# Fitting a helical minibinder to CopR

How can a small protein cover a greasy patch while also satisfying the polar and charged groups around it? That is the problem posed by this site on CopR, a transcriptional activator from Burkholderiales.

Target sequence: MHILLAEDDPALAESTARALRSQGWVVDHTPRGEPVPTSVKTDPYDLLILDIGLIGIDGFETLRRVREQGSTLPVLMLTARDAIEDRVHGLEMGADDYLVKRSRWPS

Starting binder, 69 residues: SEEDIRAAVEFYAILYRRVVIILRARDDKGGGKKFSEEERRELTKRFLRAVLESAGFPPEMIEEVLEEI

Predicted complex (target, then binder):
Amino acid sequence: MHILLAEDDPALAESTARALRSQGWVVDHTPRGEPVPTSVKTDPYDLLILDIGLIGIDGFETLRRVREQGSTLPVLMLTARDAIEDRVHGLEMGADDYLVKRSRWPS
Amino acid sequence: SEEDIRAAVEFYAILYRRVVIILRARDDKGGGKKFSEEERRELTKRFLRAVLESAGFPPEMIEEVLEEI
Repeated sequence: MHILLAEDDPALAESTARALRSQGWVVDHTPRGEPVPTSVKTDPYDLLILDIGLIGIDGFETLRRVREQGSTLPVLMLTARDAIEDRVHGLEMGADDYLVKRSRWPS
Repeated sequence: SEEDIRAAVEFYAILYRRVVIILRARDDKGGGKKFSEEERRELTKRFLRAVLESAGFPPEMIEEVLEEI
């Protein structure tokens, strides 16, 4: 099982990748969305975990590029907010699932 | 803080469950073994412990929260 994790927060990426690897899965990590379409085309991933809030091209644009090249790779979107418009937009772009709410602060 | 650990547990428990569901759907499991509910709960706790330890939470706090699961 090979997972591509696109997440630009280093602490979150490290903890998430470590946890996934503890299950015996191979996890590759990128902090940016730009290399994702190429990685998906060239490597046999089973899942893309994709943060919406990437710097540069964001997760929505990244997903659009992945789908434009014909990929049907399952995509789990991560969002830092529960904005309903982001959820609707992601479903229209072909996301397979959404994980709403990773709190950015403990208020 | 306790609020932070609870939010992290909620998020990562859901994340793990969805990842497992997606990966199982891609597995060639023509009648393959399924984990019992207990086994799934323990695998979820193992995942959560790894996340929380990496985030630097105290072990005592981690175990208290995981006991609720």

Structures and outcomes alike are computed here, with no experimental confirmation. Each round mutates the parent, the best binder so far, which stays in place unless bettered.

## Round 1: Ile22Val/Leu23Met

Q: What comes of changing two hydrophobic neighbours in helix 1?

A: The variant is a poorer predicted binder. In the parent, Ile22 rests on target Leu47 and Pro74, and Leu23 on target Met1, Trp25 and Asp46. Shorter valine and flexible methionine may fit less snugly, but no reliable pose emerges.

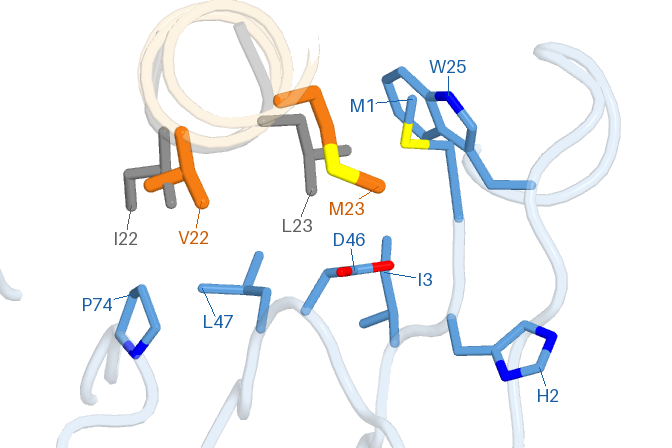
Ile22Val/Leu23Met near target Trp25, Leu47 and Pro74, with old side chains gray, new ones orange and target residues blue. Each close-up shows one of several predicted models, with close polar atoms joined by dashes; the text follows the consensus of the predictions, so the two can differ.

## Round 2: Glu3Asn/Leu23Tyr/Phe47Tyr

Q: How does a tyrosine in each helix fare, alongside asparagine near the N-terminus?

A: This is a far poorer predicted binder, with uncertain placement. Glu3 has no stable contact, while Leu23 and Phe47 pack, the latter against target Ala19, Leu20 and Gln23. Burying hydroxyls could be costly, though neither tyrosine is tested alone.

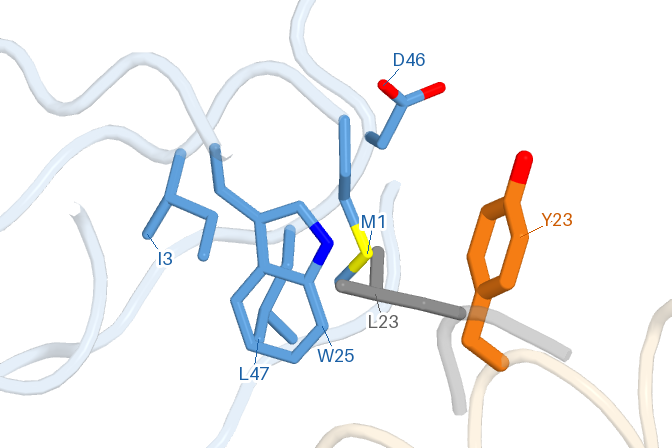
Leu23Tyr near target Met1, Trp25 and Asp46.

## Round 3: Tyr16Asn/Val19Trp/Phe47Gln

Q: What if two rings become amides and a valine becomes tryptophan?

A: A far poorer predicted binder results, lacking a dependable pose. The parent's Tyr16 hydrogen-bonds to target Gln23 and lies against Trp25; its Val19 meets target Leu20, Trp25 and Leu47. Tryptophan may crowd that patch, while the amides surrender aromatic packing.

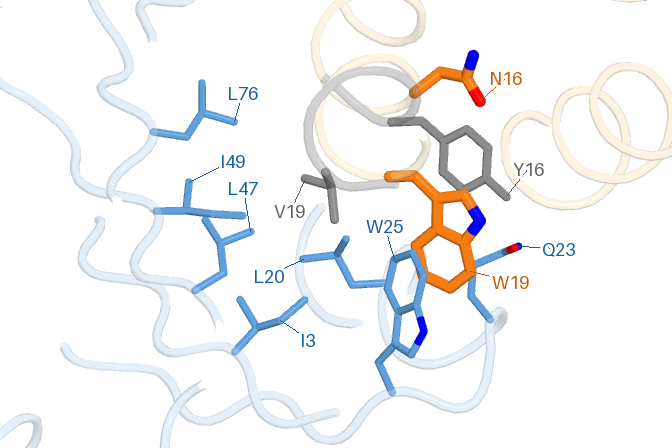
Val19Trp/Tyr16Asn overlaid on the parent's pose, near target Leu20, Gln23 and Trp25.

## Round 4: Tyr16His/Ile22Val/Leu43Ala

Q: What do smaller side chains in both helices do?

A: They make a poorer predicted binder, whose position is unresolved. Leu43 only grazes target Gln23, so disturbing the better-engaged Tyr16 and Ile22 seems the likelier cost.

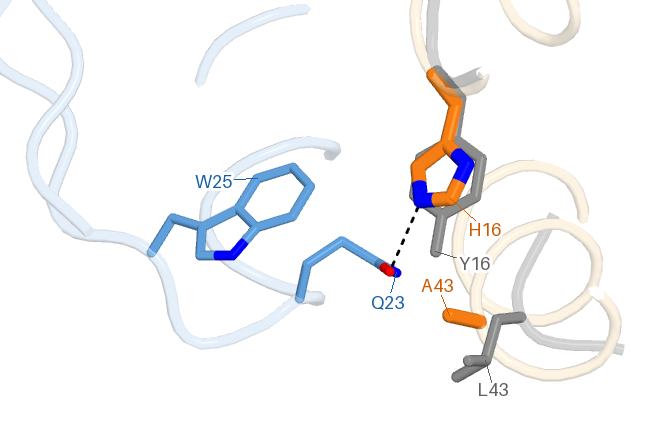
Tyr16His/Leu43Ala beside target Gln23 and Trp25.

## Round 5: Ile22Val/Arg46Phe

Q: How does valine 22 pair with phenylalanine in helix 2?

A: The pair gives a far poorer predicted binder and no trustworthy pose. Arg46 merely brushes target Ser22 and Gln23, a polar edge that may not suit phenylalanine. Ile22Val recurs in the losses, but never alone.

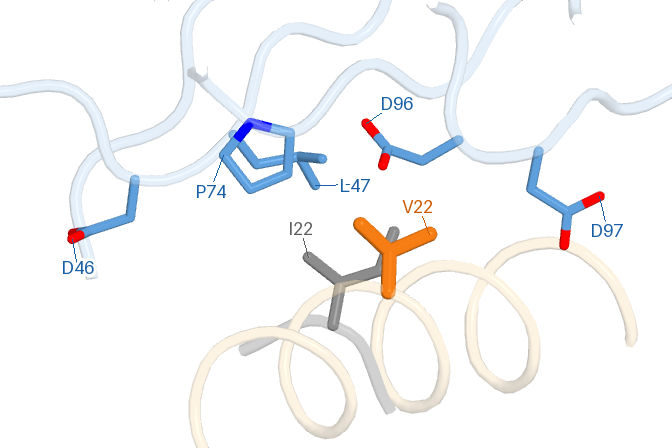
Ile22Val near target Leu47 and Pro74.

## Round 6: Glu3Gln/Arg18Thr/Arg26Tyr

Q: What follows from neutralizing three charges in helix 1?

A: The design is a poorer predicted binder, with no settled pose. Binder Arg18 and Arg26 form salt bridges with target Asp97 and Asp46 respectively, and also hydrogen-bond to the target's backbone. Neutral replacements cannot supply that charge pairing, plausibly explaining the loss.

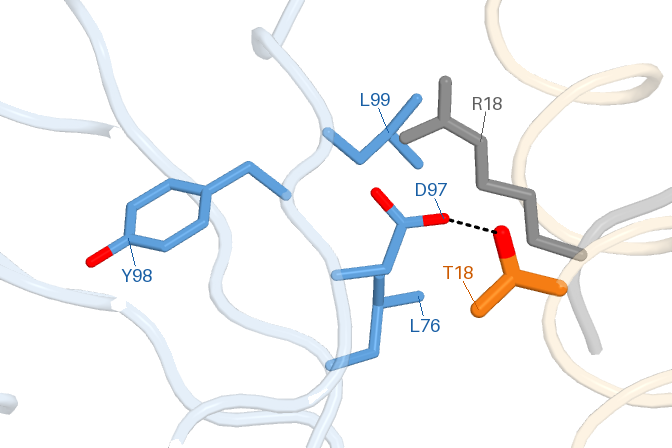
Arg18Thr near target Leu76, Asp97 and Tyr98.

## Round 7: Ile22Trp/Leu23Phe

Q: What about adjacent aromatic rings in helix 1?

A: This variant is a far poorer predicted binder, and its placement is unreliable. Tryptophan may be too bulky for isoleucine's place against target Leu47 and Pro74, though phenylalanine could contribute.

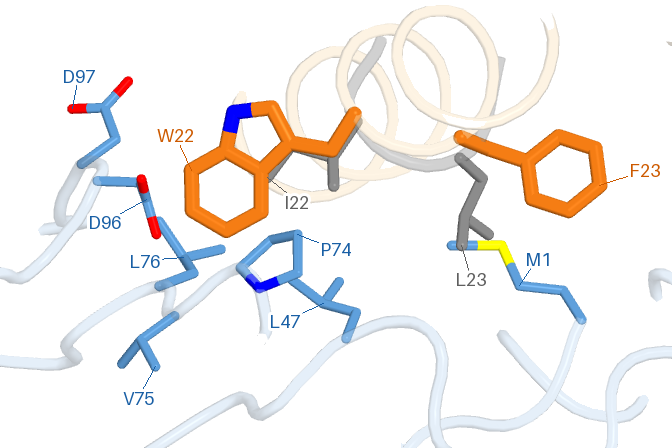
Ile22Trp/Leu23Phe near target Met1, Leu47 and Pro74.

## Round 8: Ala8Thr/Lys33Arg/Ala50Val

Q: What happens when an alanine in each helix grows and a loop lysine becomes arginine?

A: The result is a far better predicted binder and becomes the parent. Val50 keeps alanine's contact with target Ala19 and adds target Arg18. Thr8 newly grazes target Pro106, while position 33 still makes no lasting contact. Valine filling space between helices is a plausible cause, though not isolated.

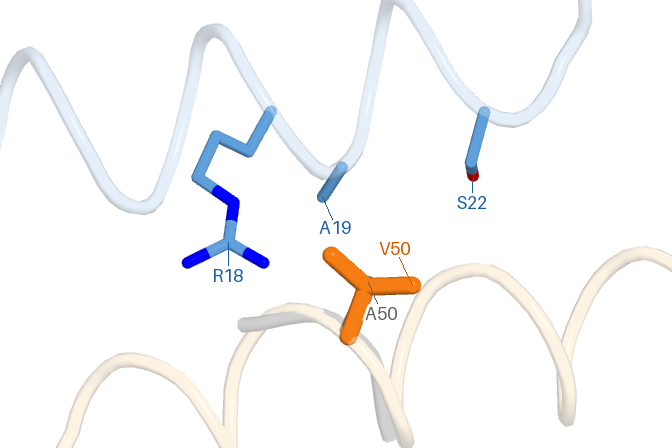
Ala50Val beside target Arg18, Ala19 and Ser22.

## Round 9: Arg26Val/Leu43Phe/Arg46Tyr

Q: How do valine in helix 1 and two rings in helix 2 perform?

A: Together they yield a far poorer predicted binder, without a credible pose. Valine cannot reproduce Arg26's salt bridge to target Asp46. The rings may also disturb the edge where binder Leu43's backbone hydrogen-bonds to target Gln23.

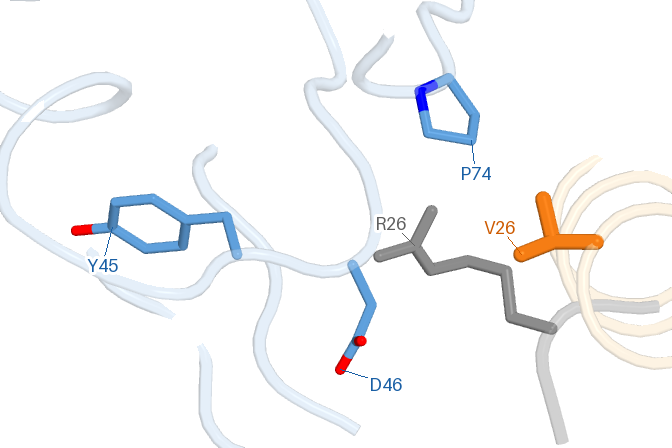
Arg26Val near target Tyr45, Asp46 and Pro74.

## Round 10: Arg18Ile/Val20Ile/Leu23Thr

Q: What if three helix 1 positions take new beta-branched residues?

A: The variant is a far poorer predicted binder whose pose is undetermined. Isoleucine forfeits the salt bridge to target Asp97, and threonine offers less hydrophobic surface to target Met1 and Trp25. Binder Val20 also touches that tryptophan, so any of the three could matter.

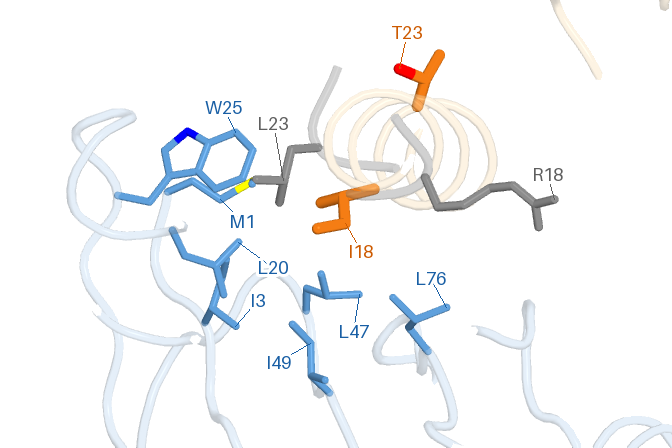
Arg18Ile/Leu23Thr near target Met1, Trp25 and Leu76.

## Round 11: Tyr12Phe/Ala55Leu

Q: What does making each helix more hydrophobic do?

A: It produces a better predicted binder, and both mutations carry forward. Phe12 gives up tyrosine's hydrogen bond and packing with target Thr16, keeps target Trp105 and gains target Leu12. Position 55 trades target Pro106 for Ser15. Nonpolar packing apparently compensates for the lost bond.

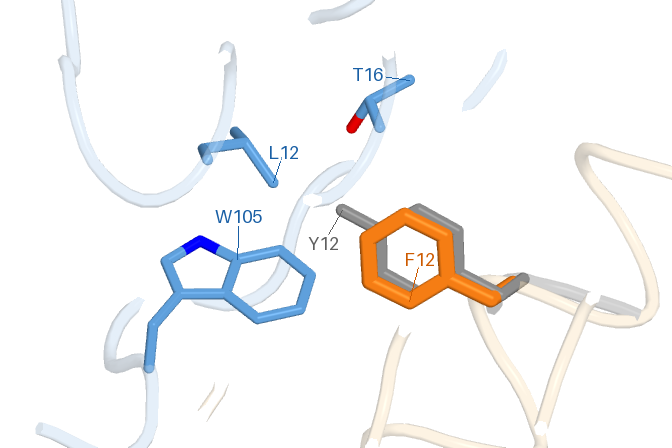
Tyr12Phe among target Leu12, Thr16 and Trp105.

## Round 12: Asp4Glu/Lys29Arg

Q: What comes of charge-preserving swaps in helix 1 and the loop?

A: Predicted binding is essentially unchanged, so the parent stays. Asp4's salt bridge to target Arg104 gives way to glutamate's faint contact with target Arg102, suggesting that the bridge contributes little. Neither residue at 29 engages the target steadily.

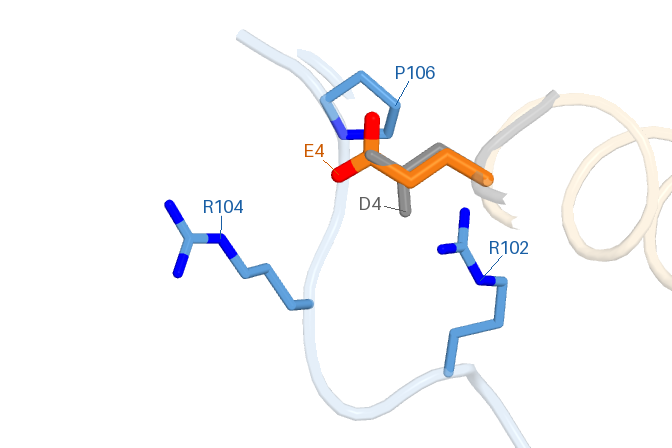
Asp4Glu near target Arg102 and Arg104.

## Round 13: Phe11Trp/Leu43Ser/Ser54His

Q: How does tryptophan in helix 1 combine with serine and histidine in helix 2?

A: The combination is a poorer predicted binder. Trp11 retains phenylalanine's packing around target Leu99 and Trp105, adds target Leu12, Leu78 and Arg102, and hydrogen-bonds to target Val100's backbone. Ser43 bonds to target Gln23, and His54 to target Arg18. However, binder Leu15 loses target Leu76, and Leu55 loses target Ser15. The contacts do not clearly explain the decline.

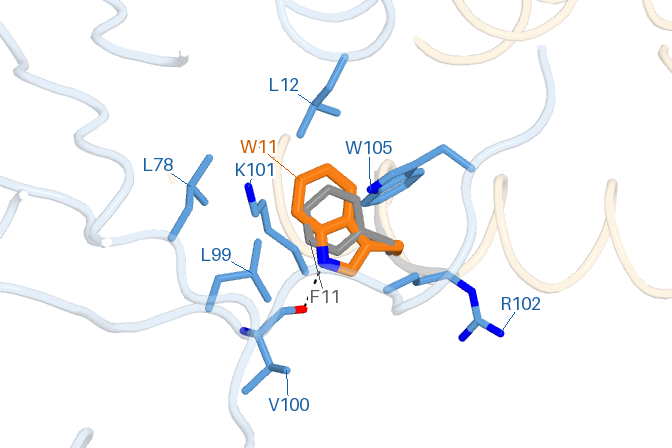
Phe11Trp among target Leu12, Leu99, Val100 and Trp105.

## Round 14: Asp28Val/Ser54Asn

Q: What about valine in the loop and asparagine in helix 2?

A: This is a comparable predicted binder and is not kept. Position 28 remains unengaged. Where serine only packs on target Ser15, Asn54 also touches target Glu14 and hydrogen-bonds to target Ser15 and Arg18. Those bonds may merely replace bonds to water.

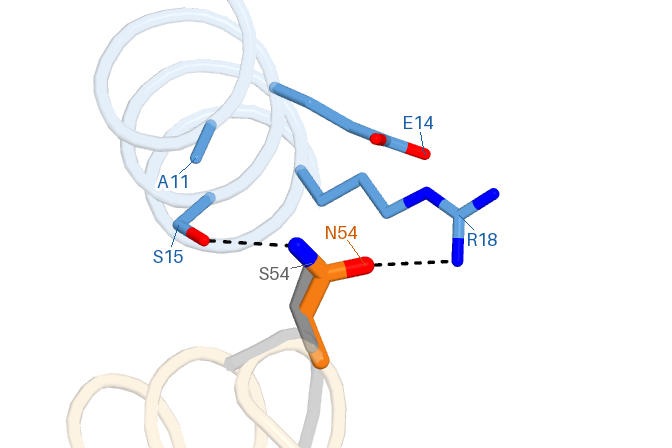
Ser54Asn beside target Glu14, Ser15 and Arg18.

## Round 15: Ile14Arg/Val51Ala/Ser54Thr

Q: What follows from arginine in helix 1 with alanine and threonine in helix 2?

A: A better predicted binder emerges and becomes the parent. Arg14 preserves isoleucine's packing on target Leu99. Ala51 loosens contact with target Ala19, while Thr54 spreads from target Ser15 to Glu14 and Arg18. Elsewhere, Asp4 and Thr8 gain hydrogen bonds to target Arg102, Phe12 exchanges target Leu12 for Thr16, and Leu15 loses target Leu76. The helices may settle differently, but no single mutation earns the credit.

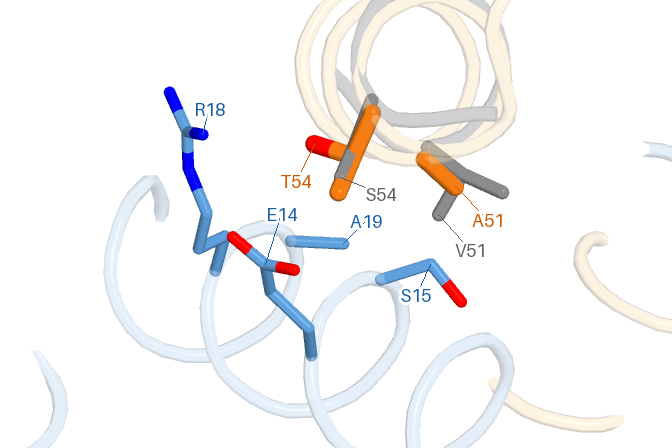
Ser54Thr/Val51Ala beside target Glu14, Ser15, Arg18 and Ala19.

## Round 16: Asp4Glu/Asp28Val/Lys29Arg

Q: How do these helix 1 and loop mutations behave in this parent?

A: Predicted binding holds level, and none is adopted. Glu4 loses aspartate's salt bridge and backbone hydrogen bond to target Arg102, again suggesting a dispensable interaction. Both loop positions stay without steady contacts.

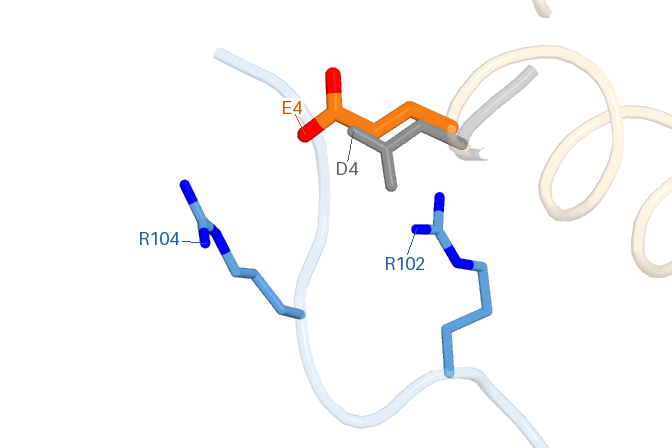
Asp4Glu near target Arg102 and Arg104.

## Round 17: Asp4Ser/Leu23Phe/Phe47Tyr

Q: What do serine at 4 and new aromatics in both helices do?

A: They give a similar predicted binder, leaving the parent in place. Ser4 hydrogen-bonds to target Arg102 without a salt bridge. Phe23 adds target Ile3 and Leu47 to leucine's contacts, Tyr47 keeps phenylalanine's, and binder Val19 loses target Leu20. Both rings are tolerated here, suggesting that their companions mattered in rounds 2 and 7, although the parent has since changed.

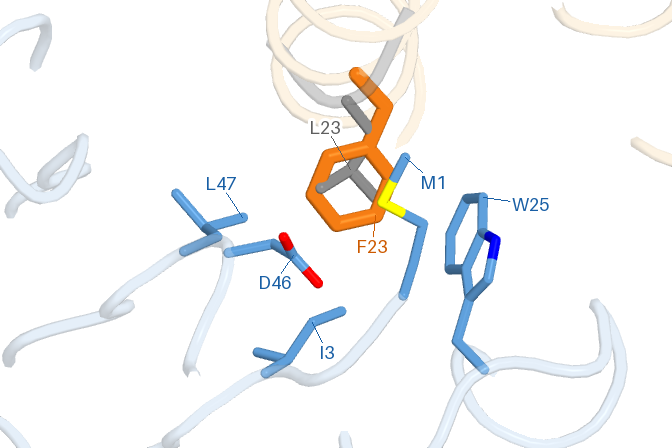
Leu23Phe among target Met1, Ile3, Trp25 and Leu47.

## Round 18: Leu23Phe/Arg26Tyr

Q: What if phenylalanine 23 has a tyrosine one helical turn away?

A: The variant is a far poorer predicted binder, with no convincing pose. Since Phe23 is tolerated in round 17, suspicion falls on losing Arg26's salt bridge and backbone bond to target Asp46, although the rings might also crowd each other.

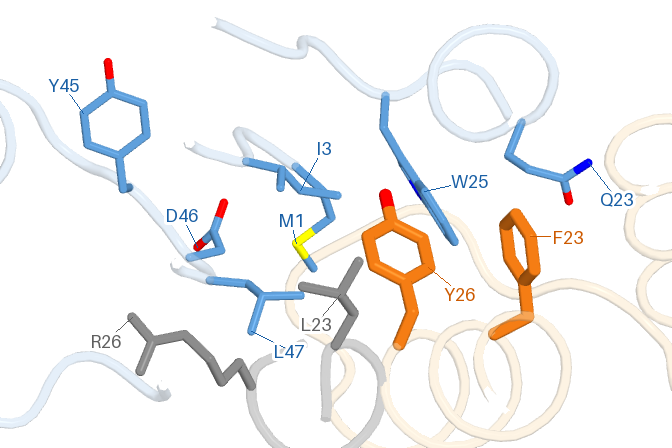
Leu23Phe/Arg26Tyr overlaid on the parent's pose, near target Trp25 and Asp46.

## Round 19: Phe12Trp/Asp27Glu

Q: How do a larger helix 1 ring and a longer loop acid fare?

A: They make a poorer predicted binder. Glu27 keeps aspartate's contact with target Met1. Trp12 retains target Ser15 and gains Leu12 but loses Thr16 and Trp105. Binder Asp4 and Thr8 lose hydrogen bonds to target Arg102, and Leu55 leaves target Ala11, suggesting that the larger ring shifts its surroundings.

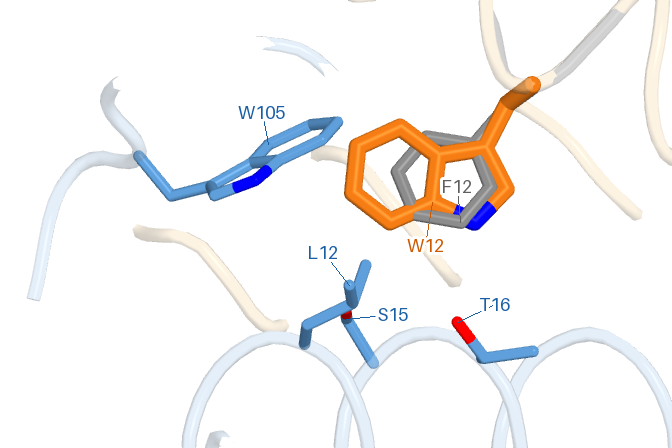
Phe12Trp near target Leu12, Ser15, Thr16 and Trp105.

## The resulting design

The best design comes from round 15 and carries Ala8Thr/Tyr12Phe/Ile14Arg/Lys33Arg/Ala50Val/Val51Ala/Ser54Thr/Ala55Leu. It is a far better predicted binder than the start, with a confidently modelled interface.

Final sequence: SEEDIRATVEFFARLYRRVVIILRARDDKGGGRKFSEEERRELTKRFLRVALETLGFPPEMIEEVLEEI

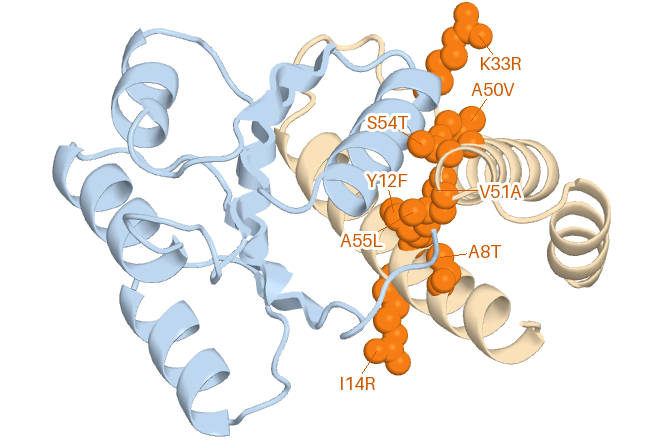
The final complex, with target pale blue, binder pale orange and side chains differing from the start as orange spheres.

## What CopR wants from a binder

The predictions favor a hydrophobic stripe along helix 1: binder Phe11, Phe12 and Leu15 around target Leu99 and Trp105, then Val19, Ile22 and Leu23 over target Trp25, Leu47 and Pro74. They favor keeping binder Arg18 and Arg26 opposite target Asp97 and Asp46, and Tyr16 against target Gln23.

On helix 2, they favor an aromatic at 47, with Val50, Ala51, Thr54 and Leu55 fitting the target helix from Ala11 to Gln23. Binder positions 4, 28 and 29 appear permissive.

The changes to avoid, judging from combined mutations, are tryptophan at 11, 12, 19 or 22, shortening Ile22, and removing either aspartate-paired arginine. Extra contacts or hydrogen bonds alone do not ensure a better predicted binder.